Designing a nanobody against an archaeal universal stress protein

How does a binder grip a surface crowded with acidic side chains? The target is a universal stress protein from Natrialbaceae, and the site mixes helices, a strand and loops, with nonpolar patches lying among glutamates. Covering those patches releases water, but covering a carboxylate is costly unless it receives a new partner.

The target sequence: MPDRVLVALDGSKQSENALAYAVDTFPDATLVCFHAIDPFDSDPEGADAEPLTESWLEGEHERADQLFDRALEAVGVDAERIERETSIGAPAESIVAYAEQEAIDGIVVGSYGRGEASHLKLGSVSEVVVRRAPVPVTVVR

The starting nanobody: QVQLVETGGGLVQPGGSLRLSCTASGFSGKVYDETWYRQAPGKQRELVAVIHVFNGSTNYTDSVRGRFTISRDNTKNMVYLQMNSLKPEDTAVYYCNVGNLRSWGQGTQVTVSS

Here is the predicted structure of the unmutated complex.
């Protein structure tokens, strides 16, 4: 039975659905709620909107905390079951790296659909995680 | 107790090069990314470069892209910042960080002046 399960959160409904699934499916596991902060993904604003200052990064950490709080409240999960983790970097690579370096027994991600045209299509993060993770991955549709 | 030690700074002329080194010791967590920051006089510390531990991918703030290179020596557990084509606006105290630490080392001063 999995002991520690990573749940990827990005503030979307799909990621909250992934958390809800993990809560129900792994009642005895510690859920590691994981969010990646990518300081280099923000464009088209240019140099004056430099997102890379220490205060910008502190703001991103605060937003991550709010994201976690909202997800836990929406799902109604006991905070004592939850470990919160943030990382600086691209989401998919950060999720895989965390799972390789920590005692993670499984990963739960949302499918992040591209609309109704293809319900089999995975989002870019989910696709990379499925292909490269060192542990079982559950994609929640 | 976490110790971050930056070395390699100094006085250099415009167009010159320096290589900064960083070691981290005394922390109990795992490292997922390693970063360099700098703080120019009167400014906030700003992110300069990141290297992601998993695949070695790197990224840079626009002002240093093409001139600076972050790298890691896994055998020595050291992180480097190679700085080429230095400009006066690169003058700053440079700090490394590992993971998401909220504390900082002493940094290493880089001064680019003719």
């Amino acid at each position: 039975m999995p002991d520690r399960v990573l749940v990827a959160l990005d503030g979307s409904k799909q990621s909250e659905n992934a958390l809800a699934y993990a809560v129900d499916t792994f009642p005895d596991a510690t859920l590691v709620c994981f969010h990646a902060i990518d300081p280099f993904d923000s464009d088209p604003e240019g140099a004056d909107a430099e997102p890379l200052t220490e205060s910008w990064l502190e703001g991103e950490h605060e937003r991550a905390d709010q994201l976690f709080d909202r997800a836990l409240e929406a799902v109604g999960v006991d905070a004592e079951r939850i470990e919160r983790e943030t990382s600086i970097g691209a989401p998919a690579e950060s999720i895989v790296a965390y799972a390789e370096q920590e005692a993670i027994d499984g990963i739960v991600v949302g499918s992040y659909g591209r609309g109704e045209a293809s319900h089999l299509k995975l989002g870019s993060v989910s696709e990379v995680v499925v292909r490269r993770a060192p542990v079982p991955v559950t994609v929640v549709r | 107790q976490v110790q971050l030690v930056e070395t390699g700074g100094g006085l250099v002329q415009p167009g010159g090069s320096l290589r900064l080194s960083c070691t981290a010791s005394g922390f109990s967590g795992k490292v997922y990314d390693e970063t360099w920051y700098r703080q120019a006089p009167g400014k906030q510390r700003e992110l300069v470069a990141v290297i992601h531990v998993f695949n070695g991918s790197t990224n840079y703030t626009d002002s240093v892209r093409g001139r600076f290179t972050i790298s890691r020596d896994n055998t020595k557990n050291m992180v480097y910042l190679q700085m080429n084509s230095l400009k006066p606006e690169d003058t700053a105290v440079y700090y490394c960080n590992v993971g998401n630490l909220r504390s900082w080392g002493q940094g290493t001063q880089v001064t680019v002046s003719s």

Numbering runs sequentially along each chain, not by an antibody scheme. All structures and effects of mutations here are computed predictions, not measurements. Each candidate is built on and compared with the best design so far, the incumbent.

At the start, the binder's framework residues Q44, R45 and L47 lie against target residues 52 to 55, with L47 also touching target P39 and F40. CDR1 and CDR2 face target I88 and the helix beginning near E93.

We begin with Y32->F/F54->V. Binder Y32 in CDR1 rests on target Y98 and hydrogen-bonds to E102, while binder F54 in CDR2 covers target V96, A97 and E100. Given both mutations, the binder is predicted to bind worse. No reliable pose emerges. Losing a hydroxyl or shrinking a nonpolar surface could each be responsible.

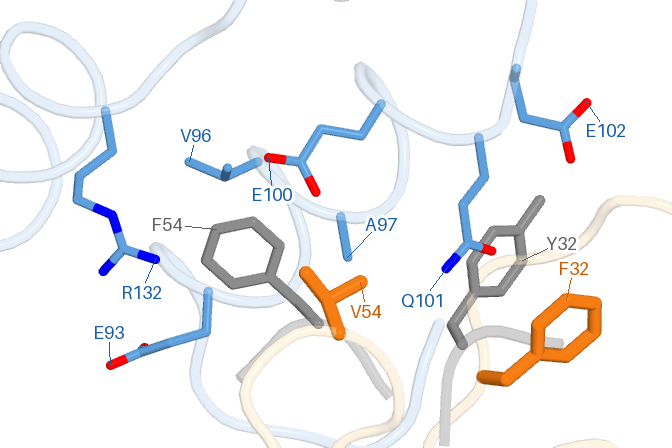
Y32->F/F54->V near target A97, E100 and E102, with old side chains gray, new ones orange and target residues blue. Only one of the repeated predictions is pictured each time, with dashes for its possible hydrogen bonds; some don't hold up in repeat predictions, and the text doesn't count them.

Next is S57->F, at a CDR2 serine that only grazes target E93. Applied to this binder, it is predicted to be detrimental. Its placement is uncertain, but a phenyl ring is plausibly a poor neighbor for a carboxylate.

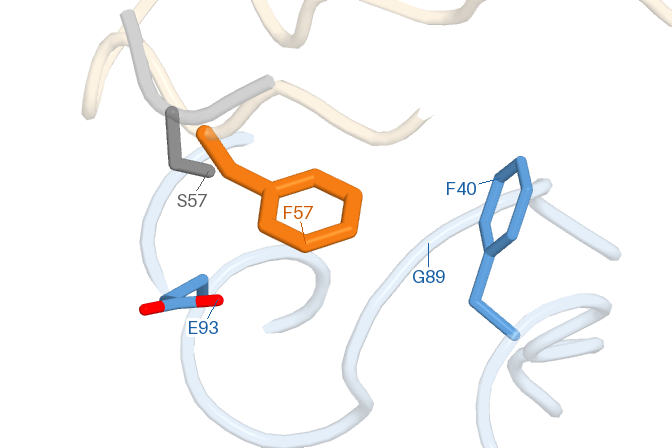
S57->F laid onto the earlier design's pose, near target F40, G89 and E93.

K30->S/Y32->F alters two CDR1 residues that both touch target E102. It leaves the predicted hold looser than the incumbent's, with no dependable pose. The pair removes a positive charge and a hydrogen-bond donor beside one glutamate, though their effects cannot be separated.

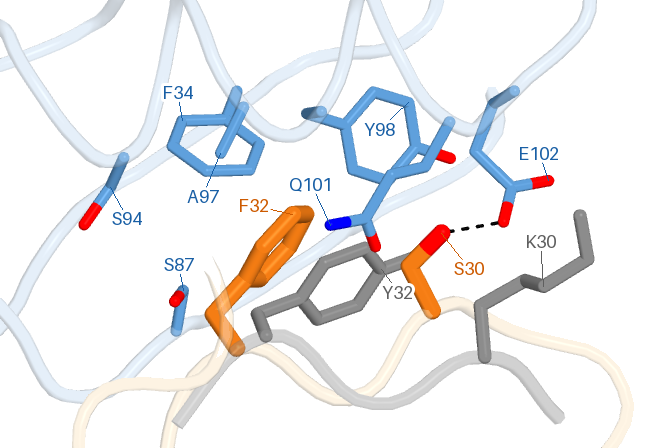
K30->S/Y32->F near target Y98, Q101 and E102.

In V31->I/H52->I, the CDR1 valine barely reaches target Q101, and the CDR2 histidine hydrogen-bonds to target S94. This variant is predicted to perform far better, and becomes the incumbent. Binder I31 makes no consistent contact, while I52 sits against target G89 and E93. A compact nonpolar group may fit the start of this helix better than an imidazole, but neither mutation is tested alone.

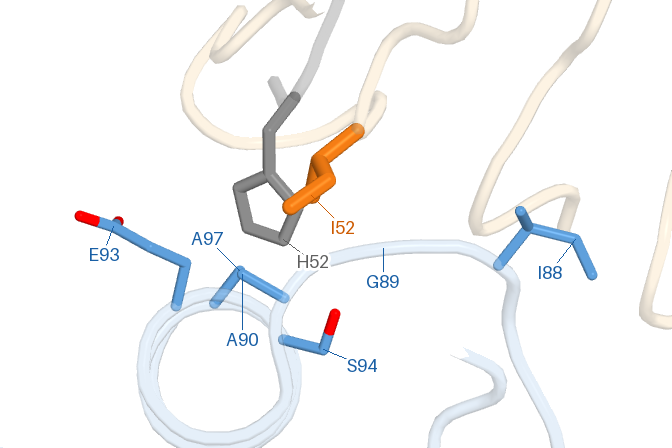
H52->I among target G89, A90, E93 and S94.

D33->N removes the charge from a CDR1 residue that lies on target S87 and I88 and hydrogen-bonds to the I88 backbone. What it does, in the prediction, is reduce binding sharply. Asparagine keeps that bond and adds one to S87, but binder K30 and Y32 lose their polar links to target E102. Aspartate may therefore help position the whole loop.

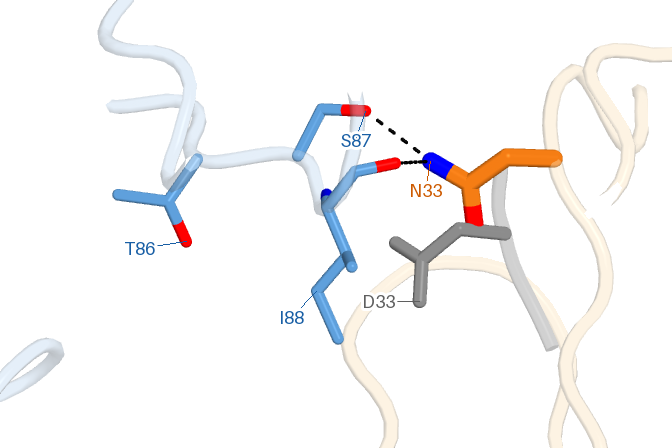
D33->N beside target T86, S87 and I88.

Y32->L/T35->V changes the CDR1 tyrosine, now touching target Y98, Q101 and E102, and a threonine that skims target I88. Here predicted binding falls steeply. Binder V35 contacts I88 and L32 contacts S87 and Y98, but the bond to E102 is gone, as is one from binder N55 to target E93. Nonpolar contact apparently fails to repay those losses.

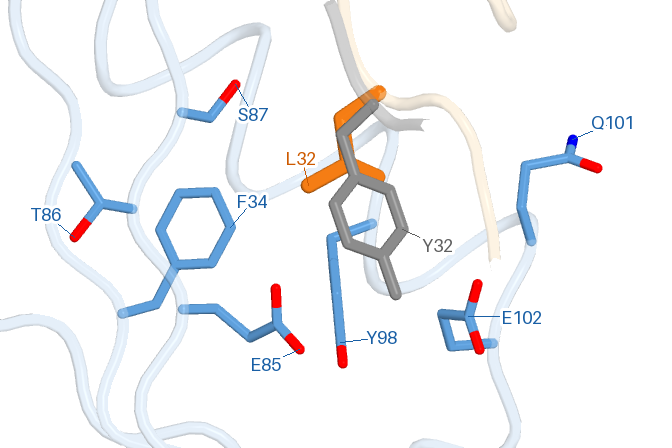
Y32->L near target S87, Y98 and E102.

Y32->R/F54->S replaces the same tyrosine along with the phenylalanine lying on target A97, E100 and Q101. With this pair, the binder is expected to bind much worse. No trustworthy pose results. Arginine could in principle pair with target E102, but any such benefit seems insufficient when both aromatic rings go.

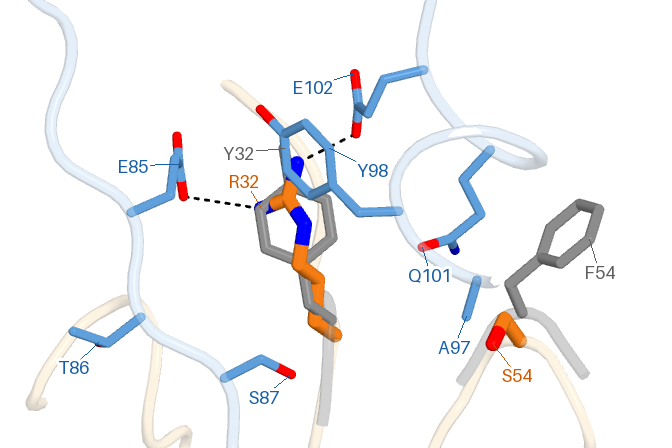
Y32->R/F54->S near target A97, Y98, Q101 and E102.

D33->G/F54->Y removes the side chain facing target S87 and I88 and adds a hydroxyl to the ring over target A97, E100 and Q101. It is predicted to be highly detrimental. Binder G33 scarcely meets the strand, Y54 retains only A97, and N55 loses its bond to target E93. Losing the strand contact may be enough, although the tyrosine could contribute.

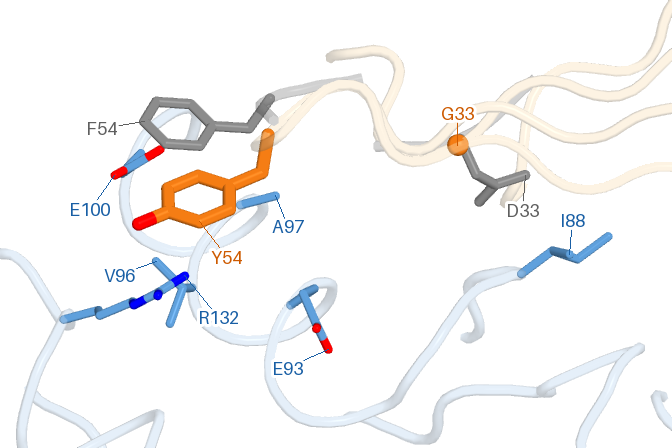
D33->G/F54->Y near target I88, A97 and E100, with the old binder laid onto the new pose.

N55->R changes a CDR2 residue that hydrogen-bonds to target E93. It leaves the predicted hold tighter, and this candidate becomes the incumbent. Arginine extends over target A97 to form a salt bridge with E100, while binder S57 takes up bonding to E93 and K30 gains contact with target Q101. Both glutamates now have partners, which probably outweighs the repulsion from nearby target R132.

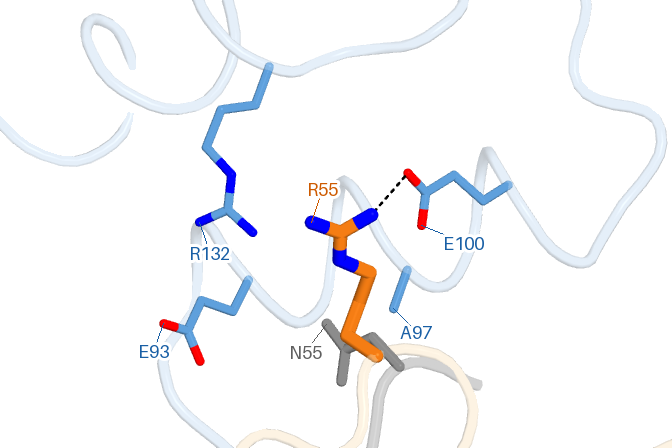
N55->R among target E93, A97, E100 and R132.

N100->Y enlarges a CDR3 residue that just brushes target E85 and T86. The variant is predicted to perform far worse than the incumbent. Tyrosine reaches target H61 and binder W104 gains a bond to target E54, but W104 leaves target L57 and binder K30 leaves Q101. The ring may shift the binder on the site.

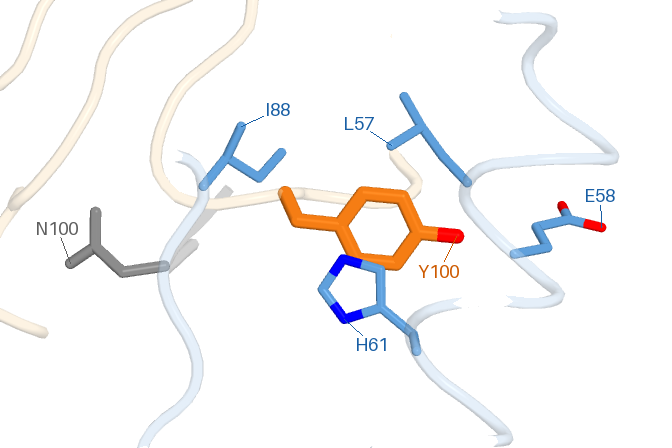
N100->Y near target L57, E58 and H61, with the old binder laid onto the new pose.

D33->N is now tried on this incumbent, where the aspartate hydrogen-bonds to both target S87 and the I88 backbone. Its predicted effect is to reduce binding greatly. Asparagine touches I88 but makes neither bond, and binder W104 again trades target L57 for a bond to E54. The strand appears to prefer a carboxylate, whose two oxygens both accept hydrogen bonds.

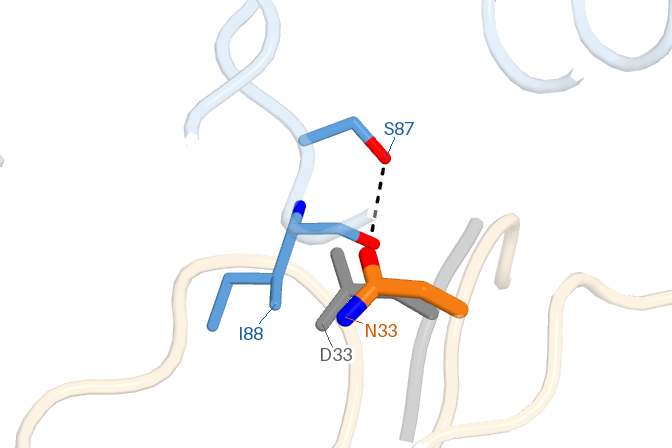
D33->N beside target S87 and I88.

N59->V alters a CDR2 residue resting against target F40. Here predicted binding drops heavily, and the binder finds no settled placement. Valine might seem a natural partner for phenylalanine, and the contacts do not explain the loss.

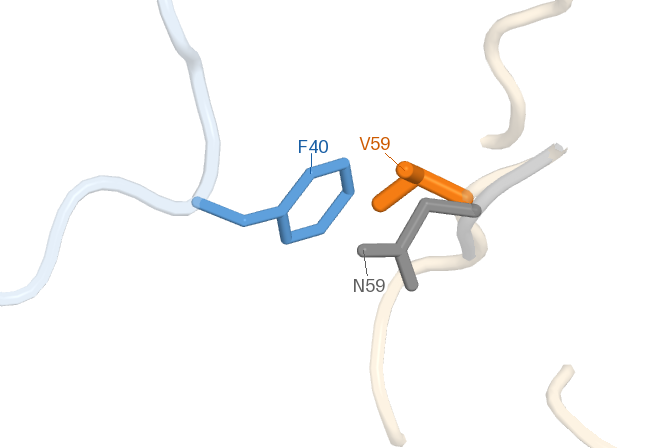
N59->V laid onto the earlier design's pose, beside target F40.

R102->K changes the CDR3 arginine that lies on target H61 and forms a salt bridge with D65. Given lysine, the binder is predicted to bind far worse. There is no reliable pose to inspect. Since the charge is preserved, the reach or flat, multiple-donor shape of the guanidinium group probably matters.

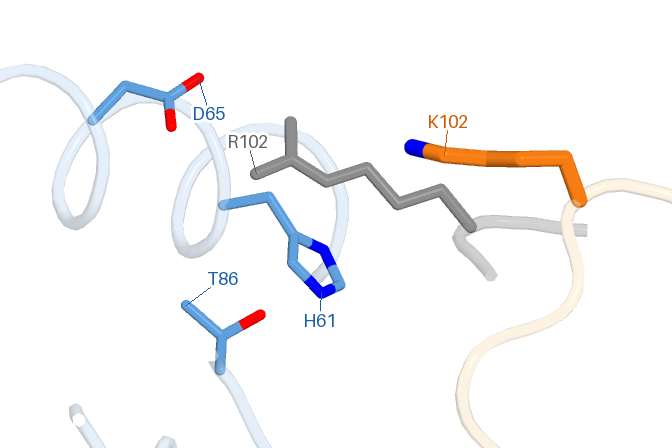
R102->K near target H61, D65 and T86.

F54->E places an acid where the binder's ring now touches only target Q101. It is predicted to be strongly detrimental. Glutamate still meets Q101, but binder K30 loses its salt bridge to target E102, L47 its packing on target L52, and R102 its contact with target H61. Repulsion from the acidic helix may disturb the whole fit.

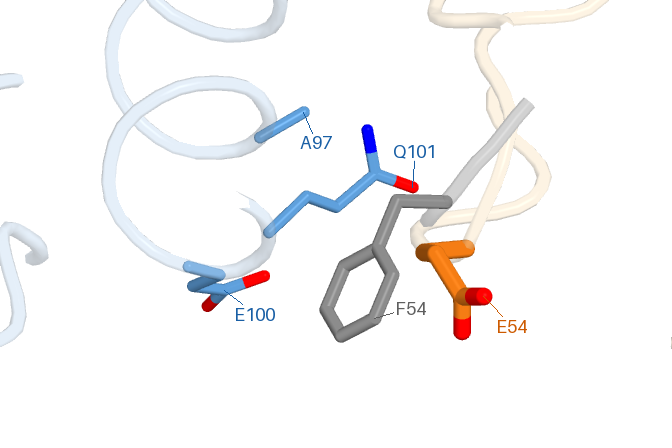
F54->E near target A97, E100 and Q101.

D33->N/S57->F combines mutations at the aspartate bonded to target S87 and I88 and the serine bonded to target E93. It leaves the predicted hold much looser. Binder N33 keeps both strand bonds, F57 touches E93 without bonding, and K30 loses its salt bridge to target E102. Each mutation has fared badly alone, so both may contribute, and the strand bonds evidently do not account fully for the preference for aspartate.

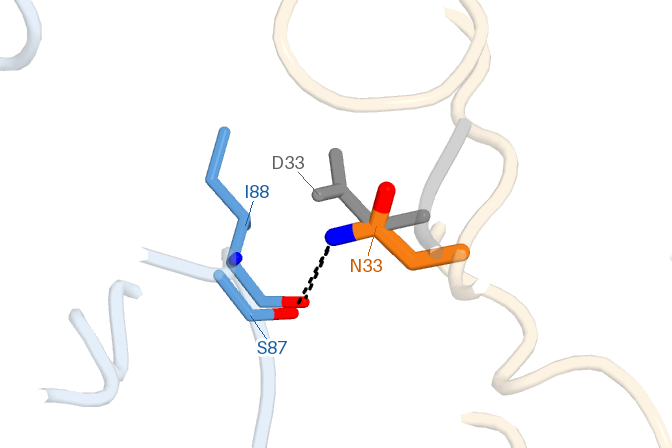
D33->N beside target S87 and I88.

I52->F enlarges the CDR2 residue nestled against target G89, E93 and S94. This variant is predicted to perform far worse. The ring contacts S94 and A97 instead, and binder Y32 loses touch with target E85 and Q101. The space seems to suit a smaller, aliphatic side chain.

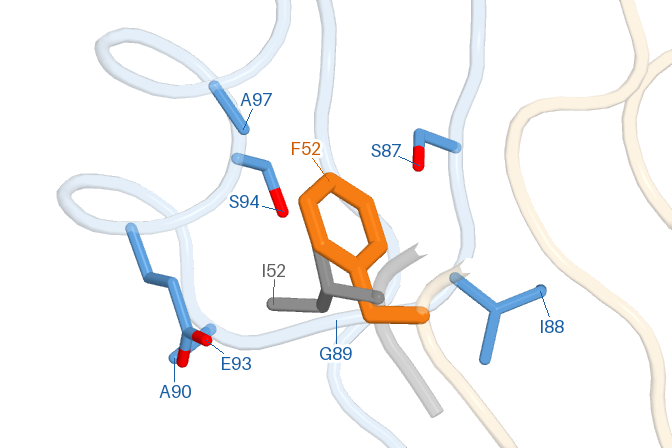
I52->F near target G89, E93, S94 and A97.

S57->R puts a positive charge at the serine that hydrogen-bonds to target E93. What it does to predicted binding is reduce it severely. The salt bridge with E93 does form, but binder K30 loses its own with target E102, and binder V50 parts from target I88. As with phenylalanine here, bulk is the likely trouble.

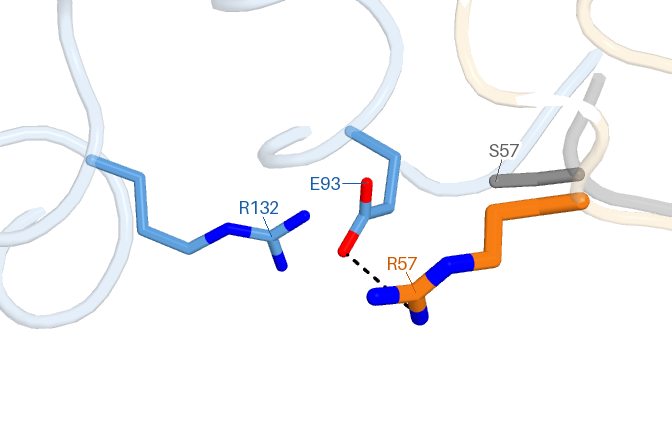
S57->R near target E93 and R132.

F54->M replaces the ring touching target Q101 with a flexible nonpolar chain. Here predicted binding stays about level, and the incumbent is retained. Methionine contacts target A97 and Q101, suggesting that this position does not require an aromatic ring.

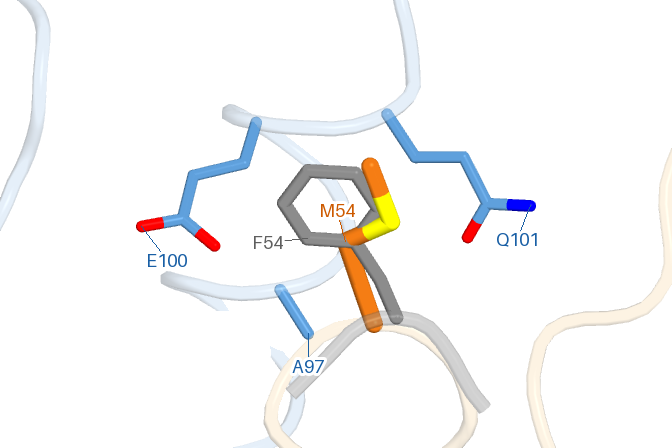
F54->M near target A97, E100 and Q101.

The best design carries V31->I/H52->I/N55->R. It is predicted to bind far better than the start, although its modelled interface is only moderately confident.

Its sequence: QVQLVETGGGLVQPGGSLRLSCTASGFSGKIYDETWYRQAPGKQRELVAVIIVFRGSTNYTDSVRGRFTISRDNTKNMVYLQMNSLKPEDTAVYYCNVGNLRSWGQGTQVTVSS

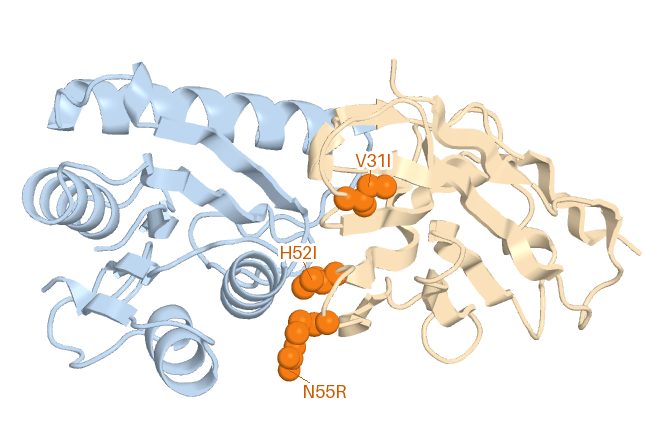
The final complex, with the target pale blue, the binder pale orange and side chains that differ from the start as orange spheres.

What, then, does this target want? The predictions favor specific partners for its acids: binder K30 and Y32 at target E102, R55 at target E100, a small S57 at target E93, and arginine rather than lysine at binder position 102 for target D65. They favor aspartate at binder position 33 against target S87 and I88, isoleucine at 52, phenylalanine or methionine at 54, and asparagine retained at 59 and 100. The framework contacts of binder Q44, R45, L47 and W104 also carry the modelled interface, though no candidate mutates them.

The predictions disfavor added bulk at binder positions 52, 57 and 100, an acid at 54, and an amide at 33. A new salt bridge appears to help only when the rest of the interface can stay in place.